Mutations in a nanobody directed at ClpS

A phenylalanine on a helix, with a tyrosine, isoleucines and several acidic residues around it, marks this site on ClpS, the ATP-dependent Clp protease adapter protein from Phycisphaerales. All structures and outcomes described here are computed, and none comes from an experiment.

Target sequence: MVTAAPRSKTDTRNRTKQPRLWHVILLDDDHHTYEYVIEMMMLVFAHSIERGFEIAETVDSEGRAICLTTHLELAELKREQMTSLGPDPRMEESAGPMTVLLEPADDGDDA

Starting nanobody: QVQLQESGGGLVQAGGSLRLSCAASGNISVLDKMGWYRQAPGKEREFVAAILESGFLVYADSVKGRFTISRDNAKNTVYLQMNSLKPEDTAVYYCASFGRRYWGQGTQVTVSS

Co-folded model of the target and the binder:
């Protein structure tokens, strides 16, 4: 940049504000059972059985569900924990983990 | 491909009991993931109880200890035993399967004080 390298210690005014909160999102697939999802919710998030079932139902009916909304560093850790659970042993065709996305949560009323 | 038929609803006094039945026809594996839901007038549908393929049972907190879900695979039927009924249990009760893709027509439960 001719006006000074993008380098500058004082160039904070031109930066887009990063989201403070992120959704940890579980995507549906045909290779994991309700029990797998409930167990994941209890193990990774300490959700109750009922809350885990609600999330499993939402994934099945809507194709996706928000499991937690939190700061990026913890959201990344939760994604790693979720994917580390691997395939569902209850299903022969399950070959790996479910898909987990992180999405910004700052579009609404940012506090 | 799957049809669900509820029965056993009715009018009962508070403190009473009812047993709902949900008979399935078609693909019998539908019994592996069955749930009960209810809807009172002017309210959103809410979850009541579910029985999963492994036999794992899930209950809403509002009914835990009073309601019991069970199934009879020989009859392709899922049951909801409702004890200690309260006026707030008044609703149309629906059975559903497979991510709520198959629903029965509903059976009315009315609990009078």
């Amino acid at each position: 940049m001719v006006t000074a390298a993008p380098r500058s210690k004082t160039d904070t005014r031109n930066r887009t504000k990063q989201p403070r909160l992120w959704h940890v999102i579980l995507l549906d697939d045909d290779h994991h059972t309700y029990e797998y999802v409930i167990e994941m919710m209890m193990l990774v998030f300490a959700h109750s059985i009922e809350r885990g079932f609600e999330i499993a139902e939402t994934v099945d009916s809507e194709g996706r569900a928000i499991c937690l909304t939190t700061h990026l560093e913890l959201a990344e850790l939760k994604r790693e924990q979720m994917t580390s659970l691997g395939p569902d042993p209850r299903m022969e065709e399950s070959a790996g983990p479910m898909t987990v996305l992180l999405e910004p949560a700052d579009d609404g009323d940012d506090a | 491909q799957v049809q669900l038929q509820e029965s056993g609803g009715g009018l009962v006094q508070a403190g009473g009991s009812l047993r709902l039945s949900c008979a399935a026809s078609g693909n019998i594996s539908v019994l592996d993931k069955m749930g009960w839901y209810r809807q009172a007038p002017g309210k959103e549908r809410e979850f009541v109880a579910a029985i999963l393929e492994s036999g794992f049972l899930v209950y809403a907190d509002s009914v835990k200890g009073r309601f019991t879900i069970s199934r009879d695979n020989a009859k392709n039927t899922v049951y909801l035993q409702m004890n200690s009924l309260k006026p707030e249990d008044t609703a149309v009760y629906y059975c559903a399967s497979f991510g709520r893709r198959y629903w029965g027509q509903g059976t009315q439960v009315t609990v009078s004080s």

Numbering is sequential along each chain rather than by an antibody scheme, and all mutations are in the binder. Initially, binder Phe47, Ala50, Leu52 and Val58 rest against target Phe53. Binder Ser54 hydrogen-bonds to target Glu35, while binder Arg100 and Arg101 form salt bridges with target Glu57 and Asp60, respectively. Each round is compared with the running best.

In round 1, p.Phe56Met in CDR2 is predicted to stabilize the complex. The phenylalanine meets target Ile49, whereas methionine also reaches Glu35 and Ile38, probably because a flexible chain follows the helical surface better than a rigid ring. This becomes the running best.

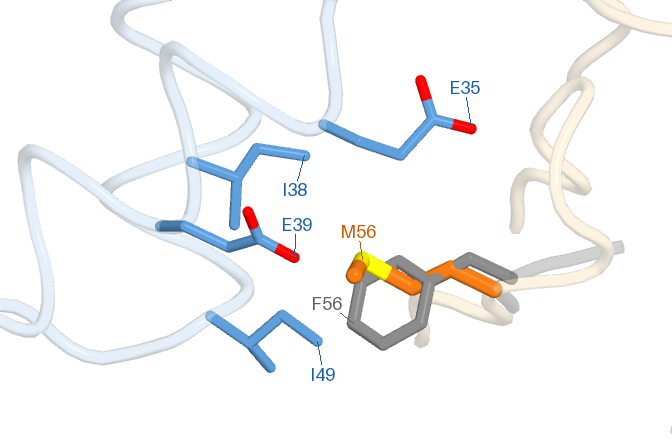
The p.Phe56Met mutation with target Glu35, Ile38, Glu39 and Ile49; close-ups show the old side chain in gray, the new in orange and target residues in blue. Throughout, dashed lines are the polar contacts of just the one model drawn; the text counts only contacts that most of the models share.

Round 2 introduces p.Phe98Met in CDR3, with little predicted change in stability. Methionine gives up the ring's contacts with target Tyr34 and Phe53 and only grazes Asp60. Binder Met56 loses target Ile49, but binder Tyr37 gains target Glu57, perhaps compensating. Phe98 stays.

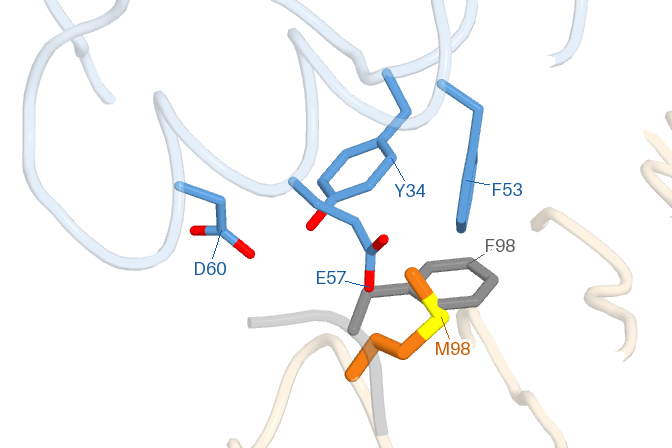
The p.Phe98Met mutation with target Tyr34, Phe53, Glu57 and Asp60.

The CDR2 mutation p.Val58Leu, in round 3, is predicted to destabilize the complex. Leucine keeps target Ile49 and Phe53 but loses Glu50, and binder Met56 parts from target Ile38 and Ile49. The longer side chain may disturb its neighbor's fit, and valine is retained.

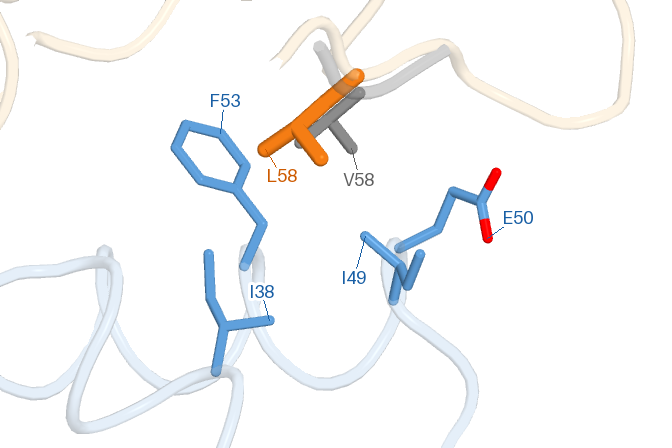
The p.Val58Leu mutation with target Ile38, Ile49, Glu50 and Phe53.

Round 4 combines p.Leu57Ile + p.Arg101Lys, a pair predicted to stabilize the complex. In CDR2, either residue at 57 only brushes target Ile49. In CDR3, Arg101 no longer has a steady partner in the running best, and lysine finds none. Binder Phe98 loses target Tyr34, and binder Glu53 approaches the similarly charged target Glu35. These contacts do not explain the gain, and neither mutation can be credited alone. Both are carried forward.

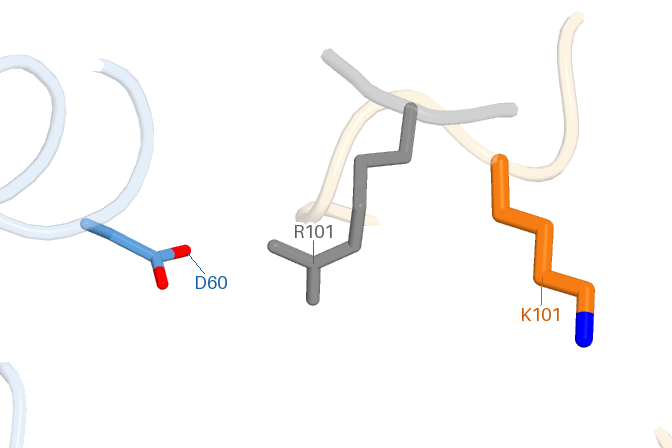
The p.Arg101Lys mutation with target Asp60.

With p.Leu52Tyr in round 5, the complex is predicted to be strongly destabilized. This CDR2 leucine lies against target Tyr34 and Glu35, and the variant cannot be placed reliably on the target. A bulky ring with a polar tip may be hard to accommodate here. Leucine stays.

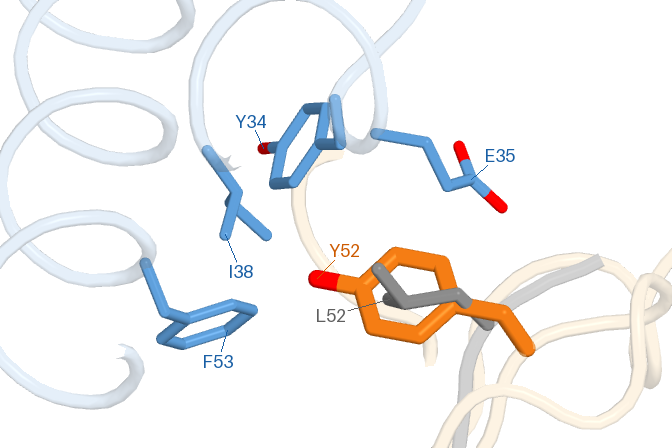
The p.Leu52Tyr variant laid onto the earlier design's pose, with target Tyr34, Glu35, Ile38 and Phe53.

Round 6 tests p.Lys33Tyr in CDR1, which is predicted to destabilize the complex greatly. Lysine leans on target Tyr34, while tyrosine leaves the binding arrangement uncertain. Losing a flexible, positive side chain near an acidic surface is a plausible cause. The mutation is dropped.

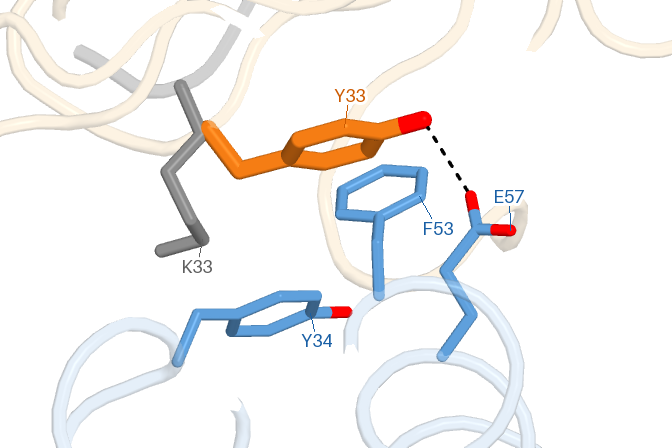
The p.Lys33Tyr mutation with target Tyr34, Phe53 and Glu57.

In round 7, p.Leu52Ile is predicted to destabilize the complex severely. Isoleucine still meets target Tyr34 and Glu35, but binder Ser54 loses its backbone hydrogen bond with target Glu35, and binder Glu53 moves away from that residue. Branching nearer the backbone may shift the loop, even at unchanged side-chain size. Leucine is kept.

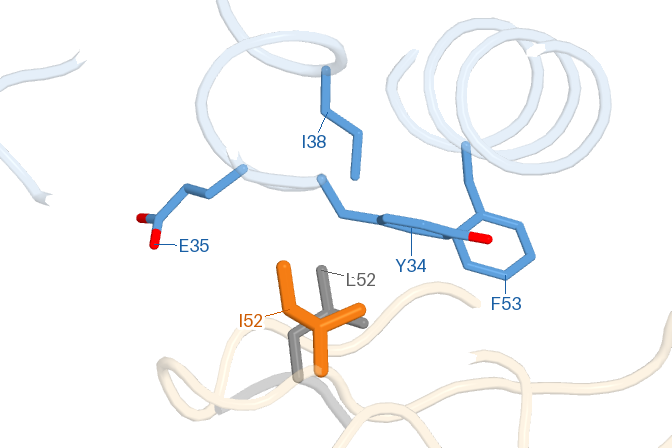
The p.Leu52Ile mutation with target Tyr34, Glu35, Ile38 and Phe53.

Round 8 brings p.Leu52Phe, also predicted to destabilize the complex, though less sharply. The ring keeps target Tyr34 and Glu35 and adds Ile38 and Phe53, while binder Glu53 again leaves target Glu35. Broader contact brings no benefit, suggesting that shape matters more than coverage here. The running best stands.

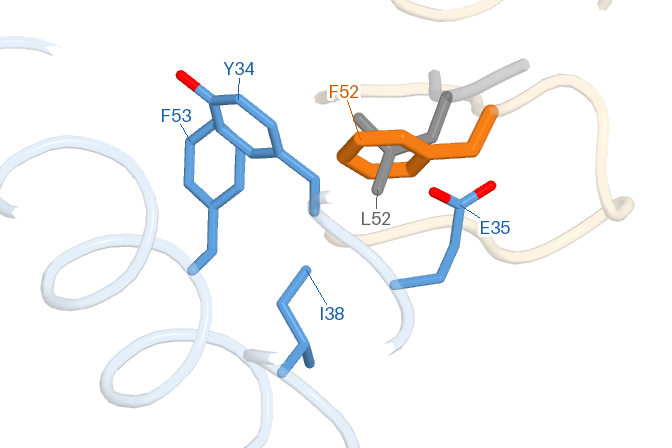
The p.Leu52Phe mutation with target Tyr34, Glu35, Ile38 and Phe53.

For p.Arg100Val in round 9, predicted stability is about the same. This CDR3 arginine has no persistent target contact in the running best, and valine makes none, so there is apparently little to lose. Arginine remains.

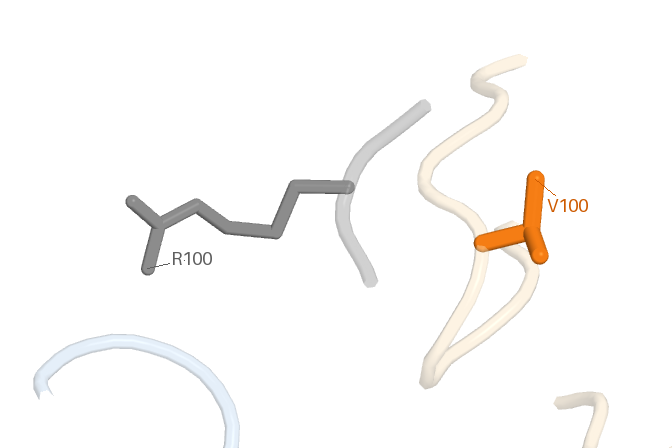
The p.Arg100Val mutation, with the old binder laid onto the new pose and no target residue close enough to draw.

Round 10 pairs p.Ser54Thr + p.Arg100Trp, which together are predicted to destabilize the complex markedly. In CDR2, threonine preserves serine's hydrogen bonds to target Glu35 and also reaches Arg90. Tryptophan settles against target Phe53 and hydrogen-bonds to Glu57, and binder Glu53 gains a backbone hydrogen bond with target Glu35. However, binder Leu52 loses target Tyr34, and binder Phe98 loses target Phe53. The new contacts may displace more useful ones, although the two mutations cannot be judged separately. Neither is kept.

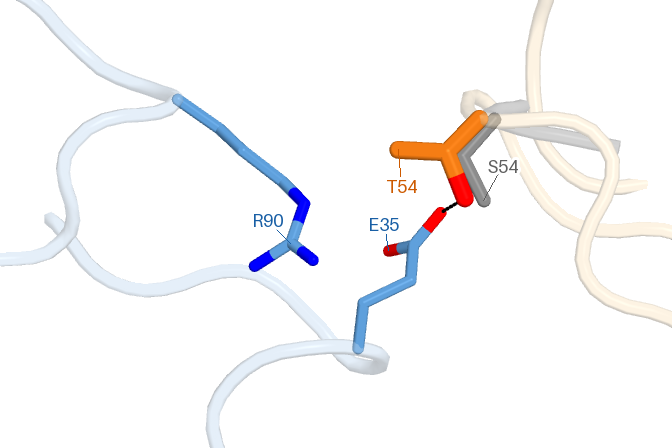
The p.Ser54Thr mutation with target Glu35 and Arg90.

In round 11, p.Phe98Val is predicted to stabilize the complex. Phenylalanine by now touches only target Phe53, whereas valine meets both Tyr34 and Phe53. Binder Tyr37 gains contact with target Glu57, and binder Arg100 recovers its salt bridge to it. Binder Leu52 loses target Tyr34, and binder Glu53 withdraws from target Glu35. The compact side chain may let CDR3 sit more comfortably against the target. This variant becomes the running best.

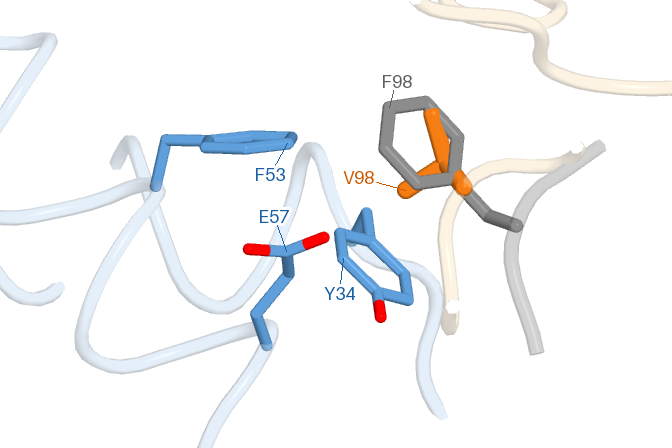
The p.Phe98Val mutation with target Tyr34, Phe53 and Glu57.

Round 12 makes p.Val98Tyr, and the complex is predicted to be destabilized. Tyrosine abandons target Tyr34 and Phe53 for a glancing contact with Asp60, consistent with a poorer fit for large side chains. Valine stays.

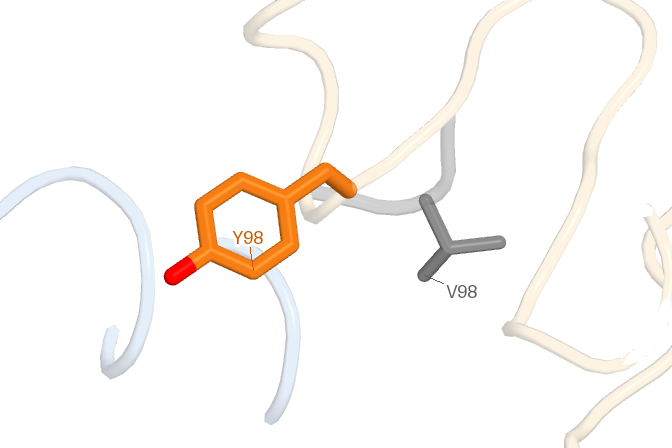
The p.Val98Tyr mutation, with the old binder laid onto the new pose and no target residue close enough to draw.

The CDR1 mutation p.Leu31Phe, in round 13, leaves predicted stability essentially unchanged. Neither side chain engages the target consistently, which probably explains the indifference. It is not adopted.

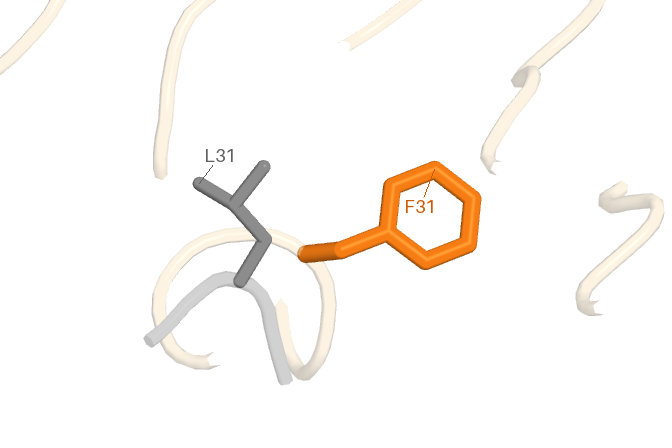
The p.Leu31Phe mutation, with no target residue close enough to draw.

In round 14, p.Leu52Arg is predicted to destabilize the complex heavily. Leucine rests against target Glu35, and although arginine could in principle pair with that acid, no dependable binding arrangement emerges. Opposite charge apparently cannot substitute for leucine's fit, so leucine remains.

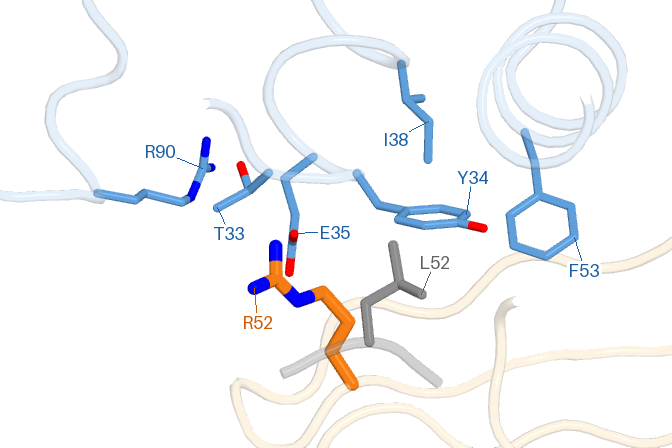
The p.Leu52Arg variant laid onto the earlier design's pose, with target Thr33, Tyr34, Glu35, Ile38, Phe53 and Arg90.

Round 15 joins p.Val98Ile + p.Gly99Val, a combination predicted to destabilize the complex. Isoleucine maintains the contacts with target Tyr34 and Phe53. The neighboring CDR3 glycine skims target Tyr34, Glu57 and Asp60, whereas valine there has no lasting contact and may restrict the loop's backbone. The pair is discarded.

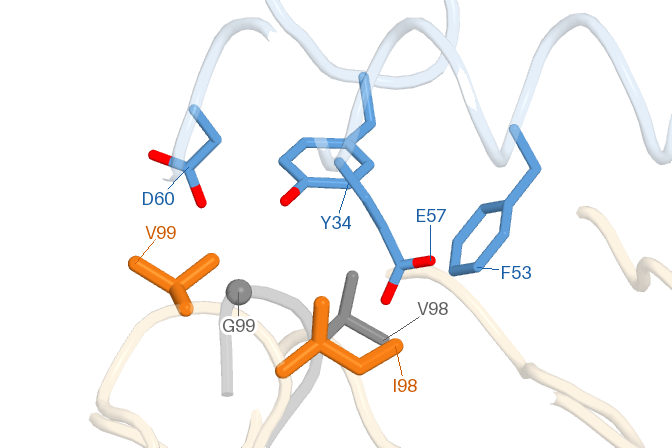
The p.Val98Ile + p.Gly99Val mutations with target Tyr34, Phe53, Glu57 and Asp60.

With p.Ser29Arg + p.Val98Ile in round 16, no clear change in stability is predicted. Neither serine nor arginine at this CDR1 position holds a target contact. Isoleucine again meets target Tyr34 and Phe53, although binder Tyr37 loses target Glu57. Isoleucine thus seems tolerated, pointing to p.Gly99Val as the likelier liability in round 15. Neither mutation is carried forward.

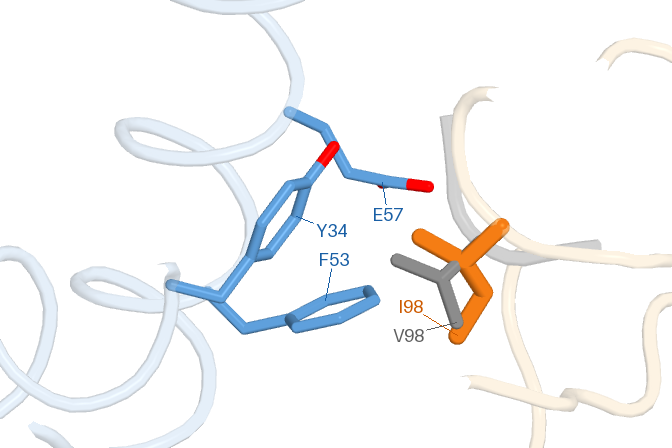
The p.Val98Ile mutation with target Tyr34, Phe53 and Glu57.

The overall best is the round 11 design, p.Phe56Met + p.Leu57Ile + p.Phe98Val + p.Arg101Lys. It is predicted to form a far more stable complex than the starting nanobody, with a confidently modelled interface.

Final nanobody: QVQLQESGGGLVQAGGSLRLSCAASGNISVLDKMGWYRQAPGKEREFVAAILESGMIVYADSVKGRFTISRDNAKNTVYLQMNSLKPEDTAVYYCASVGRKYWGQGTQVTVSS

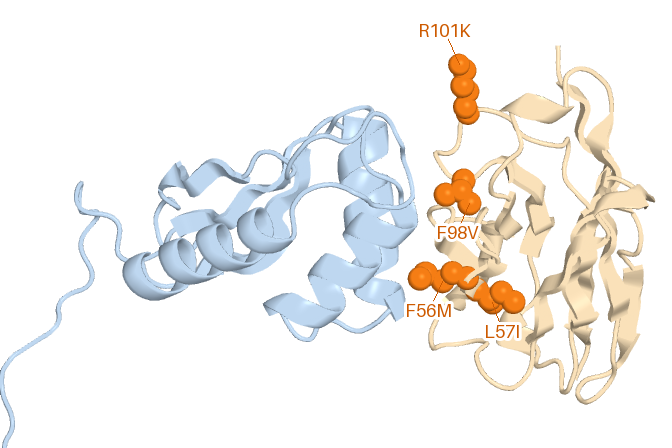
The whole final complex, with the target in pale blue, the binder in pale orange and side chains that differ from the start as orange spheres.

For this target, the predictions favor closely fitted hydrophobic side chains bordered by polar contacts. Binder Phe47, Ala50, Val58 and Val98 cover target Phe53, while binder Val98 and Lys33 meet target Tyr34. Compact valines suit binder positions 58 and 98, and flexible methionine suits 56, where it spans target Glu35, Ile38, Glu39 and Ile49. Leucine is preferred at binder position 52 over every replacement tried. Around these, binder Ser54 hydrogen-bonds to target Glu35, binder Tyr37 and Arg100 engage target Glu57, and binder Asp61 makes a backbone hydrogen bond with target Glu50 despite their like charges. The predictions argue against tyrosine at binder position 33, leucine at 58, aromatic rings at 98, the pairing of Thr54 with Trp100 and, less certainly, valine in place of Gly99.